Client: My antibody Fv covers a surface of helices, strand and loop on a PqqD family protein from Tolumonas.

The target is: MFLVRNPDVPSTEMKGEHVVMDLVSGKYFSLQGTAGVIWQLLSSPHTEAELVTKLAQQYQLDEANCYHDTHPFLEQLLAKGLIVQRD

The starting design is: VH: EVQLLESGGGLVQPGGSLRLSCAASGFLFSLWGMSWVRQAPGKGLEWVSAINALGDEIYYADSVKGRFTISRDNSKNTLYLQMNSLRAEDTAVYYCARGKGSESGEFDLWGRGTLVTVSS VL: QSVLTQPPSVSAAPGQKVTISCSGSSSNIGSGYVSWYQQLPGTAPKLLIYDDTKRPSGIPDRFSGSKSGTSATLGITGLQTGDEADYYCGTWDSSLEAGVFGGGTKLTVL

Co-folded model of the target and the binder:
Amino acid sequence: MFLVRNPDVPSTEMKGEHVVMDLVSGKYFSLQGTAGVIWQLLSSPHTEAELVTKLAQQYQLDEANCYHDTHPFLEQLLAKGLIVQRD
Amino acid sequence: EVQLLESGGGLVQPGGSLRLSCAASGFLFSLWGMSWVRQAPGKGLEWVSAINALGDEIYYADSVKGRFTISRDNSKNTLYLQMNSLRAEDTAVYYCARGKGSESGEFDLWGRGTLVTVSS
Amino acid sequence: QSVLTQPPSVSAAPGQKVTISCSGSSSNIGSGYVSWYQQLPGTAPKLLIYDDTKRPSGIPDRFSGSKSGTSATLGITGLQTGDEADYYCGTWDSSLEAGVFGGGTKLTVL
């Protein structure tokens, strides 16, 4: 199960911040810090396990704690249609 | 060590302003929803405001709408509460609390609190 | 005026069982998840129960939560003197678009 940016969701990067548009609401989101790193990684398909491993290494966290932080956020991105699942 | 640390409390006159800060460490702050919860001396918990991880969903208790502003700086792992037009009834310990979204109503991590006293 | 109603106090002897009720409405307990918090004297609240019935890691199984309709209940068995604290229920209220807490219940272990 791979996660990737929804190709119909425009975004642009400015000074380490990703500005992402929610097509349903017409609102813009600023993705900074770890949220921005996740958005950058999901420019290509990743499994959740691959994301968690990369984030745990970058932030020097154990993978269980990193999964705990990351999983609910990914569910929110899916629910808003900002990212999608692929087989 | 996962923690939240509030600061910025103090004594202020009615009508005054304060800005509270909450520093987060040991977890991926930008991925979490955050809330402020207050407790007047000898009283119960009162939810004040919440902001989700994406910053697009912000809610306030009716008692503070128009006077308080919640915000976050995810590059600094910091949550803020700007409190304007303070009243005596705003006197409380203010806790920073972590939740999975602004609408969860569930707070699995709390700071120690910072005291705000509004008095002439 | 708390949106959620709790008894102001409960008491029981060490080793006994106590329950603490939390009464709400269809816009809060009836539609959302209930959480419970313990606040020991002079400390910040601590999460005891989330998602109506679940315990975080480190919370002993003598603490339990349940929900029926618009009411929730915290159960504590095997009472210890260290359980003397204030207990709060909390949830989200969809009509108010706000987090809500009960008024708190002081538990005394006699």
């Amino acid at each position: 199960m791979f996660l990737v940016r929804n190709p119909d969701v425009p975004s642009t990067e400015m000074k380490g911040e990703h500005v992402v548009m929610d097509l349903v609401s017409g609102k813009y989101f600023s993705l900074q810090g770890t949220a921005g790193v996740i958005w950058q990684l999901l420019s290509s398909p990743h499994t959740e396990a691959e994301l968690v491993t990369k984030l745990a290494q970058q932030y020097q966290l154990d993978e269980a704690n990193c999964y705990h932080d990351t999983h609910p956020f990914l569910e929110q991105l899916l629910a808003k249609g900002l990212i999608v699942q692929r087989d | 060590e996962v923690q939240l640390l509030e600061s910025g409390g103090g004594l202020v006159q009615p009508g005054g302003s304060l800005r509270l800060s909450c520093a987060a460490s040991g977890f991926l702050f930008s991925l979490w929803g955050m809330s402020w919860v207050r407790q007047a001396p000898g009283k119960g918990l009162e939810w004040v405001s919440a902001i989700n991880a994406l910053g697009d969903e912000i809610y306030y208790a009716d008692s503070v709408k128009g006077r308080f502003t919640i915000s976050r700086d995810n590059s600094k792992n910091t949550l803020y509460l700007q409190m304007n037009s303070l009243r005596a009834e705003d006197t409380a310990v203010y806790y920073c609390a972590r939740g999975k979204g602004s609408e969860s109503g569930e707070f699995d991590l709390w700071g120690r609190g910072t005291l705000v006293t509004v008095s002439s | 005026q708390s949106v959620l109603t709790q008894p102001p106090s409960v008491s029981a002897a060490p080793g006994q069982k106590v329950t603490i009720s939390c009464s709400g409405s269809s816009s809060n307990i009836g539609s959302g998840y209930v959480s419970w918090y313990q606040q020991l004297p002079g400390t910040a609240p601590k999460l005891l129960i989330y998602d109506d019935t679940k315990r975080p890691s480190g919370i002993p199984d003598r603490f339990s939560g349940s929900k029926s309709g618009t009411s929730a209940t915290l159960g504590i068995t095997g009472l210890q003197t260290g359980d003397e604290a204030d207990y709060y229920c909390g949830t989200w209220d969809s009509s108010l678009e706000a987090g809500v807490f009960g008024g708190g219940t002081k538990l005394t272990v006699l």

Consultant: Numbering is sequential along each chain; binder residues are labelled heavy or light, and unlabelled ones are the target's. All structures and outcomes here are computed, and no binder has been made or assayed.

Client: What comes of heavy leucine 28 to phenylalanine with heavy serine 30 to aspartate?

Consultant: Predicted affinity rises, making this the incumbent. In CDR-H1, heavy Phe28 keeps the leucine's contacts with Thr34, Tyr59, Leu61 and Asp69 and adds Cys66. Heavy Asp30, like serine, hydrogen-bonds to the backbone of Thr34 and Ala35, and now rests against Thr34; an acid plausibly suits this start of a helix. Heavy Asn52 also gains a bond to Gln76. Neither edit can be credited alone.

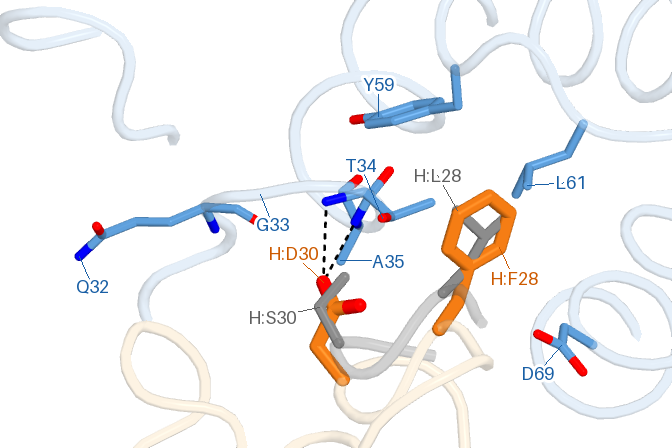
Heavy leucine 28 to phenylalanine and serine 30 to aspartate near Thr34, Ala35 and Tyr59, with old side chains gray, new ones orange and target residues blue. Dashes in these pictures mark polar contacts in a single prediction; a bond that most other predictions lack is treated as absent in the text.

Client: Next, heavy alanine 53 to asparagine and heavy aspartate 108 to histidine?

Consultant: The pair is computed to be unfavorable. In CDR-H2, heavy Asn53 trades alanine's packing on Phe73 for a hydrogen bond to Gln76, which heavy Asn52 gives up. Heavy Leu54 also leaves Phe73, so lost nonpolar contact may be the cost. In CDR-H3, heavy His108 loses the aspartate's faint touch on His68.

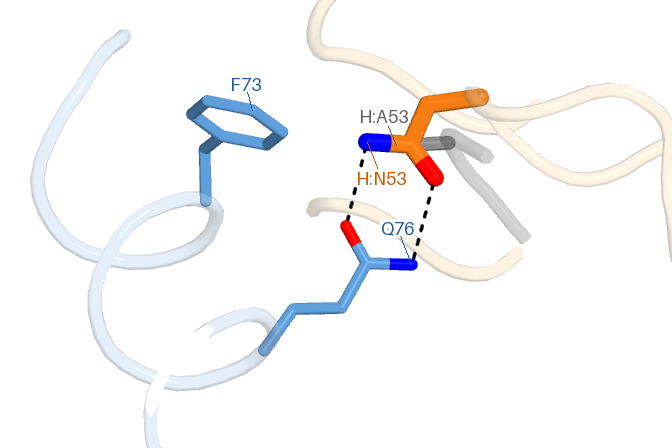
Heavy alanine 53 to asparagine, beside Phe73 and Gln76.

Client: And heavy leucine 54 to phenylalanine with heavy lysine 100 to proline?

Consultant: Predicted affinity is about level, so the incumbent stays. Heavy Phe54 extends the leucine's reach from Phe29, Phe73 and Lys80 to Leu31, Gln76 and Leu77. But heavy Pro100 only grazes Pro72, where lysine packed, and heavy Asn52 loses Gln76. These effects may cancel.

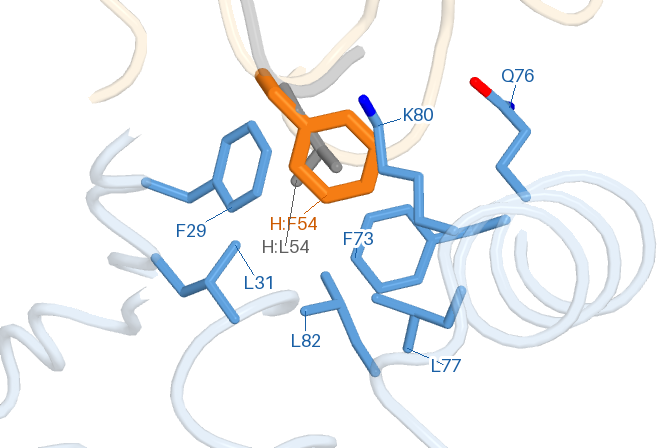
Heavy leucine 54 to phenylalanine, among Phe29, Phe73 and Leu77.

Client: How about heavy phenylalanine 28 to leucine and heavy aspartate 30 to glycine?

Consultant: The predicted effect is roughly neutral, and neither is kept. Heavy Leu28 lets go of Cys66, and heavy Gly30 forfeits the bonds to Thr34 and Ala35. The contacts don't explain why this costs so little.

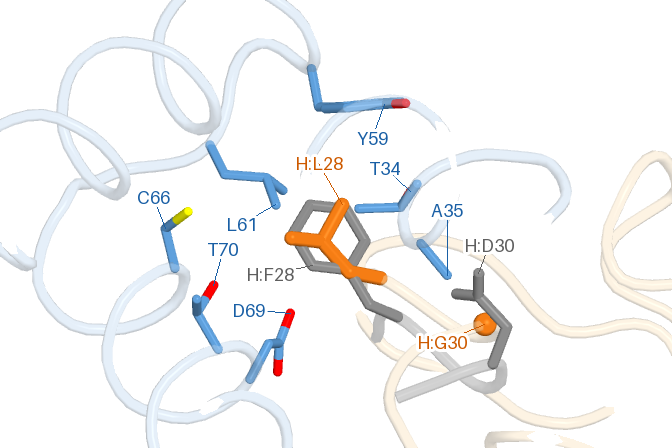
Heavy phenylalanine 28 to leucine and aspartate 30 to glycine, near Thr34, Ala35 and Cys66.

Client: Suppose heavy phenylalanine 28 to leucine comes with heavy aspartate 30 to leucine.

Consultant: That is a large predicted loss. Heavy Leu30 abandons the backbone bonds to lie against Gln32 and Gly33, and heavy Asn52 loses Gln76. Only heavy position 30 differs from the previous trial, so leucine is responsible. Since glycine lacks those bonds too, nonpolar bulk beside polar backbone is the likely problem.

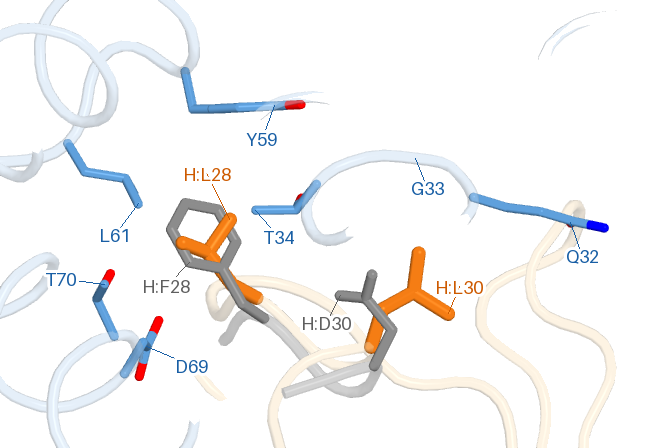
Heavy phenylalanine 28 to leucine and aspartate 30 to leucine, near Gln32, Gly33 and Tyr59.

Client: What about heavy aspartate 30 to tyrosine with heavy aspartate 108 to phenylalanine?

Consultant: Predicted affinity falls sharply. Heavy Tyr30 leans on Gln32, Gly33 and Ala35 without the backbone bonds, probably another case of excess bulk. Heavy Phe108 finds no lasting contact, and the holds on Gln76 and Pro72 from heavy Asn52 and heavy Lys100 disappear.

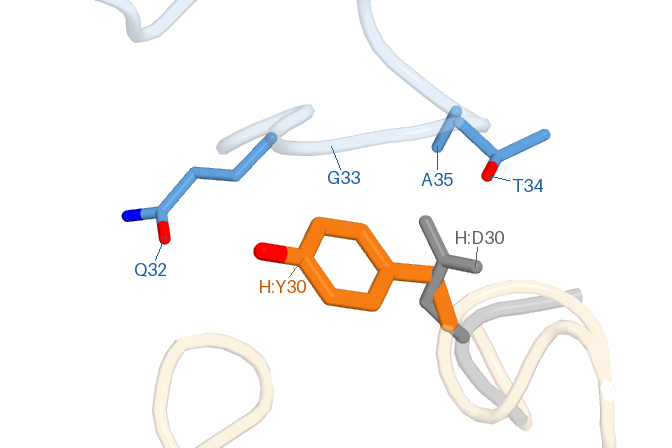
Heavy aspartate 30 to tyrosine, beside Gln32, Gly33 and Ala35.

Client: Take heavy aspartate 56 to histidine and heavy glutamate 57 to arginine.

Consultant: The predicted effect is strongly negative. Both acids formed salt bridges with Lys80. Heavy His56 turns to Asp22 and Phe29, while heavy Arg57 puts positive charge next to Lys80. Replacing attraction with repulsion probably outweighs the histidine's new hydrogen bond to Asp22.

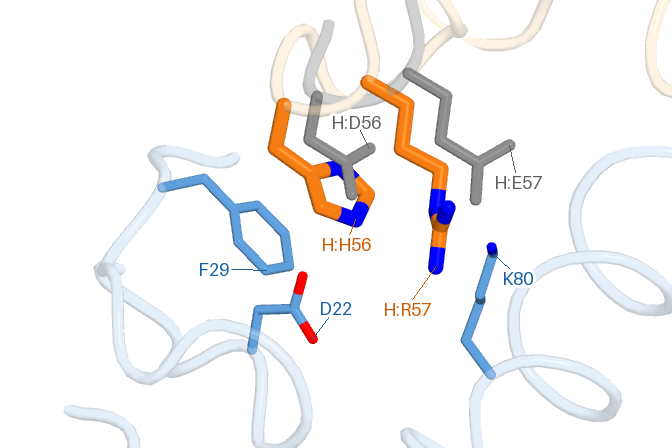
Heavy aspartate 56 to histidine and glutamate 57 to arginine, near Asp22, Phe29 and Lys80.

Client: And heavy aspartate 30 to tyrosine with heavy tryptophan 32 to leucine?

Consultant: That design is far inferior by the score. Heavy Tyr30 again sacrifices the backbone bonds. Heavy Leu32 still meets Asp69 and Pro72, but loses His68 and cannot donate tryptophan's hydrogen bond to Asp69. Either edit could be costly.

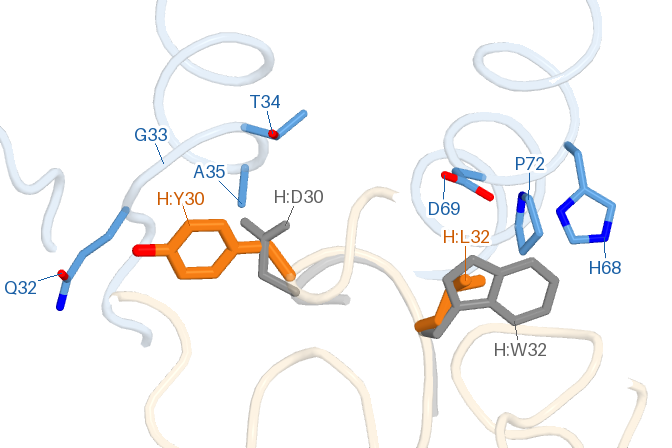
Heavy aspartate 30 to tyrosine and tryptophan 32 to leucine, near Gly33, His68 and Asp69.

Client: How do heavy phenylalanine 27 to tyrosine and heavy leucine 31 to isoleucine fare?

Consultant: Predicted affinity falls. Heavy Tyr27 just brushes Asp69, as phenylalanine did. Heavy Ile31 remains among Thr34, Ala35, Ile38, Thr70 and Phe73 but leaves Asp69, and heavy Phe28 and heavy Trp32 lose their hydrogen bonds to that residue. Branching nearer the backbone may shift the loop.

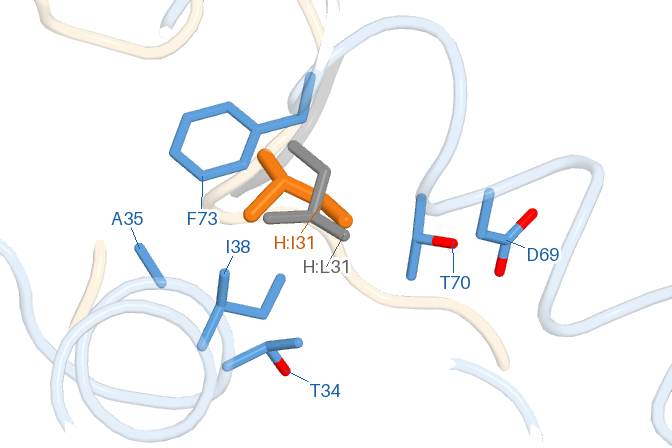
Heavy leucine 31 to isoleucine, among Ile38, Asp69 and Phe73.

Client: What of heavy asparagine 52 to aspartate with heavy lysine 100 to proline?

Consultant: They give a predicted gain, and both enter the incumbent. Heavy Asp52 exchanges asparagine's hydrogen bond to Gln76 for a salt bridge with Lys80. Heavy Pro100 merely skims Pro72 and Gln76, where lysine packed against Pro72. The added charge pairing is the likelier cause, though it is not isolated.

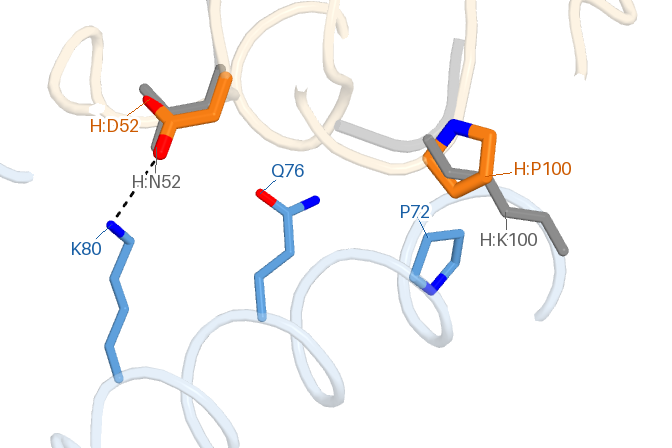
Heavy asparagine 52 to aspartate and lysine 100 to proline, near Pro72, Gln76 and Lys80.

Client: Now heavy leucine 54 to phenylalanine with heavy aspartate 56 to leucine?

Consultant: This is computed to be favorable, and both are carried forward. Heavy Phe54 again adds Leu31, Gln76 and Leu77. Heavy Leu56 surrenders salt bridges with Lys27 and Lys80 and lies against Asp22 and Phe29. With heavy Asp52 and heavy Glu57 still pairing with Lys80, nonpolar cover may be worth more than another acid.

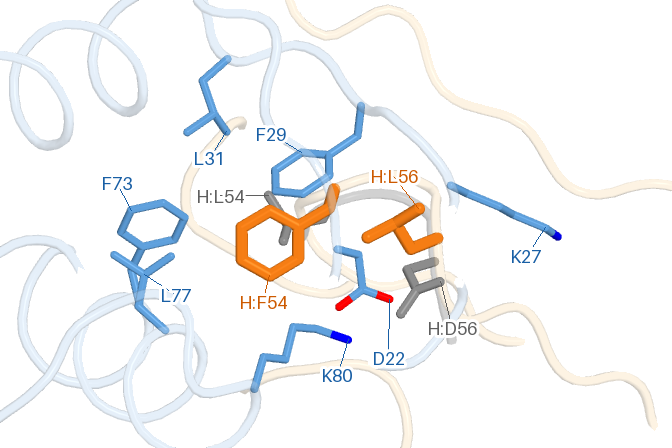
Heavy leucine 54 to phenylalanine and aspartate 56 to leucine, around Asp22, Phe29 and Lys80.

Client: Then heavy leucine 56 to glycine and heavy aspartate 108 to isoleucine?

Consultant: The predicted loss is large. Without a side chain, heavy Gly56 leaves Asp22 and Phe29 and scarcely reaches Lys27. Heavy Ile108 cannot make the hydrogen bond that aspartate now forms with His68. Both losses probably count.

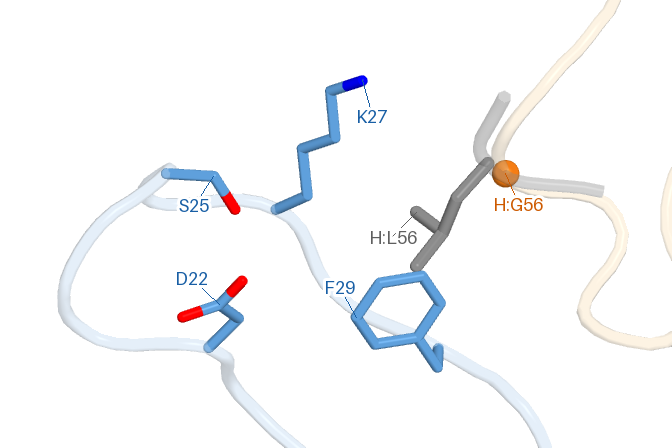
Heavy leucine 56 to glycine, near Asp22, Lys27 and Phe29.

Client: What about heavy leucine 56 to aspartate with heavy glutamate 106 to aspartate?

Consultant: The result is inferior by the score. Heavy Asp56 regains salt bridges with Lys27 and Lys80 and still meets Phe29, but leaves Asp22. Neither acid at heavy position 106 holds the target, which suggests leucine suits heavy position 56 better, perhaps because Asp22 repels an acid.

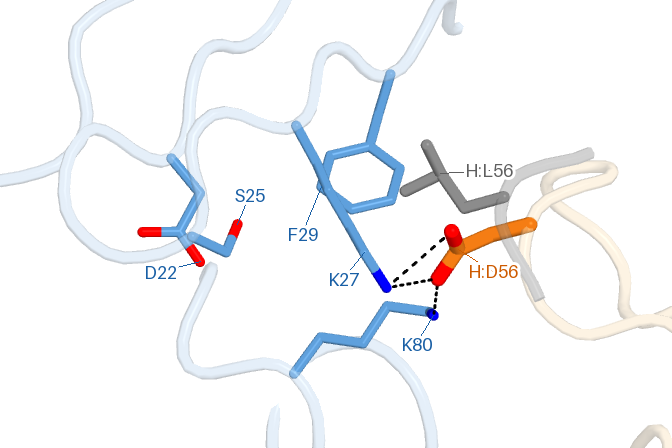
Heavy leucine 56 to aspartate, near Asp22, Lys27 and Lys80.

Client: And heavy leucine 56 to aspartate with heavy glycine 101 to aspartate?

Consultant: The predicted effect is negative. Heavy Asp56 pairs with Lys80 but loses Asp22 and Phe29. Heavy Asp101 hydrogen-bonds to Gln76, which glycine hardly reached, and heavy Pro100 settles against Pro72. These additions apparently cannot replace the leucine's packing.

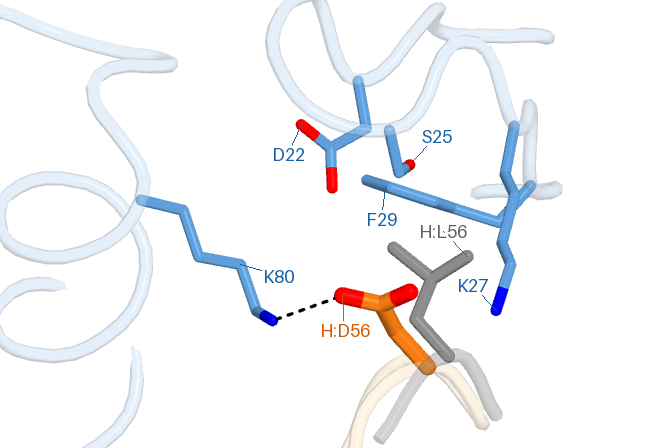
Heavy leucine 56 to aspartate, beside Phe29 and Lys80.

Client: Consider heavy aspartate 30 to glutamine and heavy phenylalanine 54 to methionine.

Consultant: They are computed to be unfavorable. Heavy Gln30, perhaps too long, loses the backbone bonds and makes only glancing contacts. Flexible heavy Met54 keeps Phe29, Leu77 and Lys80 but misses Leu31, Phe73 and Gln76, apparently filling less space than the ring. Heavy Phe28 also slips off Cys66.

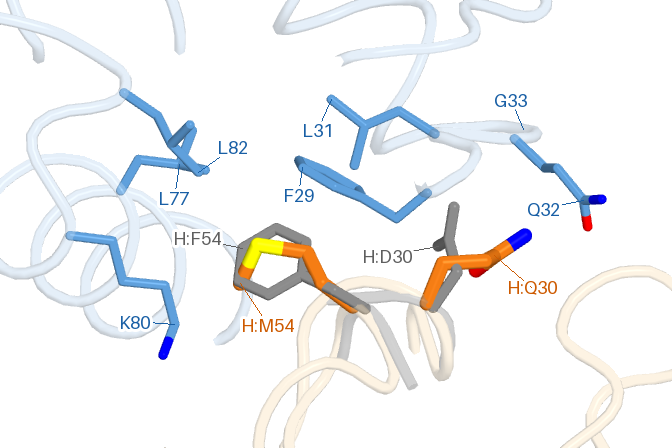
Heavy phenylalanine 54 to methionine and aspartate 30 to glutamine, near Phe29, Gln32 and Leu77.

Client: How about heavy phenylalanine 28 to tyrosine with heavy glycine 101 to leucine?

Consultant: Predicted affinity falls steeply, which the contacts don't explain. Heavy Tyr28 keeps all the phenylalanine's partners, heavy Leu101 rests on Gln76, and heavy Pro100 gains a backbone bond there. A buried hydroxyl or lost glycine flexibility might be responsible.

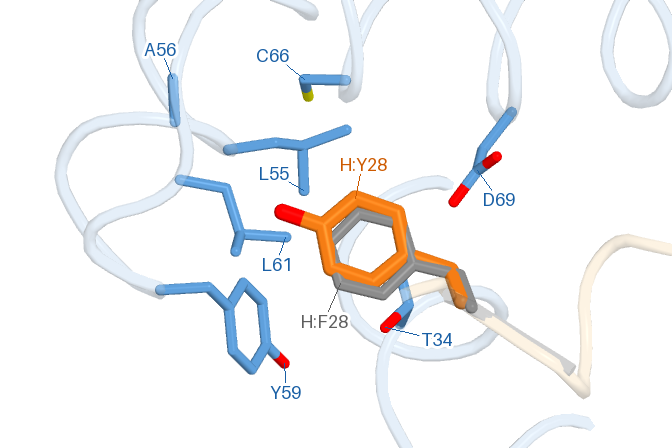
Heavy phenylalanine 28 to tyrosine, among Tyr59, Leu61 and Cys66.

Client: And heavy phenylalanine 27 to asparagine with heavy tryptophan 32 to asparagine?

Consultant: That is computed to be highly unfavorable. Heavy Asn27 gains Tyr59 and a backbone bond with Thr34, but heavy Asn32 loses the tryptophan's whole hold on His68, Asp69 and Pro72. Heavy Phe28 and heavy Leu31 lose links to Asp69, and heavy Arg98 its bond to His68. Removing both rings probably unseats the loop.

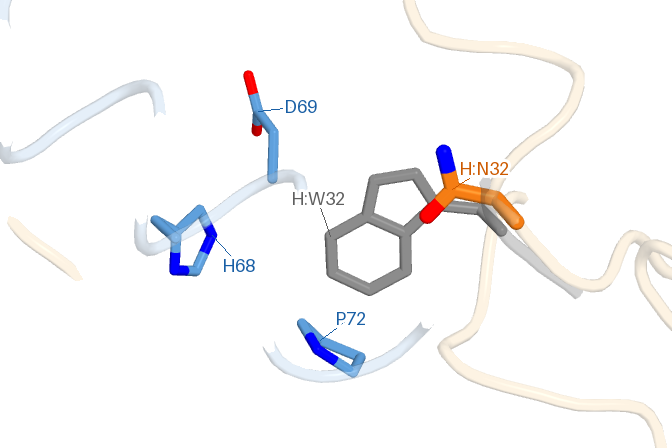
Heavy tryptophan 32 to asparagine, near His68, Asp69 and Pro72.

Client: What comes of heavy aspartate 30 to serine with heavy phenylalanine 54 to leucine?

Consultant: The predicted effect is strongly negative. Heavy Ser30 keeps the backbone bonds but loses packing on Thr34, and heavy Leu54 misses Leu31 and Gln76. Heavy Trp32 leaves Pro72 and heavy Arg98 leaves His68. New backbone bonds to Gln32 and Gln76 apparently don't compensate for the looser fit.

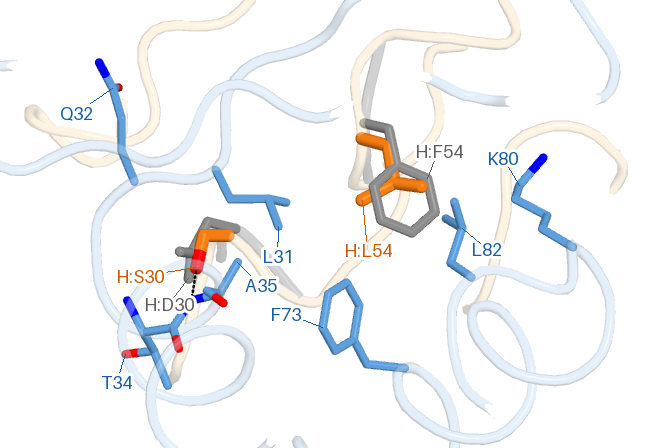
Heavy phenylalanine 54 to leucine and aspartate 30 to serine, near Leu31, Thr34 and Phe73.

Client: Which design is best overall?

Consultant: The incumbent carrying heavy Phe28, Asp30, Asp52, Phe54, Leu56 and Pro100. Its modelled interface is confident, and its predicted gain over the start is large.

Its sequence is: VH: EVQLLESGGGLVQPGGSLRLSCAASGFFFDLWGMSWVRQAPGKGLEWVSAIDAFGLEIYYADSVKGRFTISRDNSKNTLYLQMNSLRAEDTAVYYCARGPGSESGEFDLWGRGTLVTVSS VL: QSVLTQPPSVSAAPGQKVTISCSGSSSNIGSGYVSWYQQLPGTAPKLLIYDDTKRPSGIPDRFSGSKSGTSATLGITGLQTGDEADYYCGTWDSSLEAGVFGGGTKLTVL

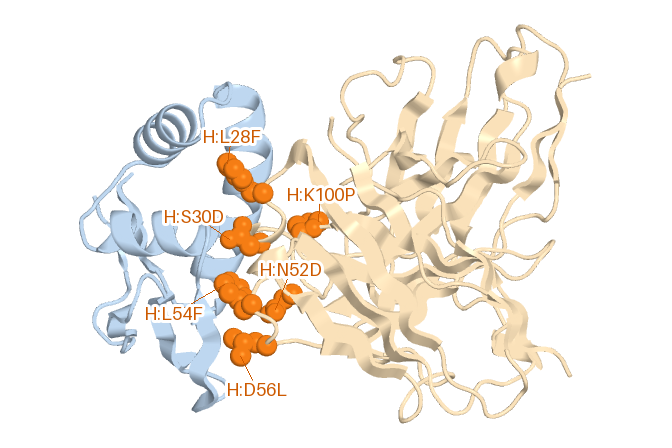
The final complex, target pale blue and binder pale orange, with side chains that differ from the start as orange spheres.

Client: So what does this target want?

Consultant: The predictions favor an interface carried by CDR-H1 and CDR-H2, with the caution that edits came in pairs. In the first loop, they favor phenylalanine or perhaps leucine at heavy 28, against Tyr59 and Leu61; a small residue, preferably aspartate, at heavy 30, by the Thr34 and Ala35 backbone; leucine at heavy 31, against Ile38 and Phe73; and tryptophan at heavy 32, bonding to Asp69.

In the second, they favor acids at heavy 52 and 57 for Lys80, alanine at heavy 53 against Phe73, and phenylalanine at heavy 54 with leucine at heavy 56 over Phe29. Heavy Arg98 and heavy Asp108 add hydrogen bonds to His68. They disfavor bulk at heavy 30, positive charge near Lys80, and trading close nonpolar packing for extra polar bonds.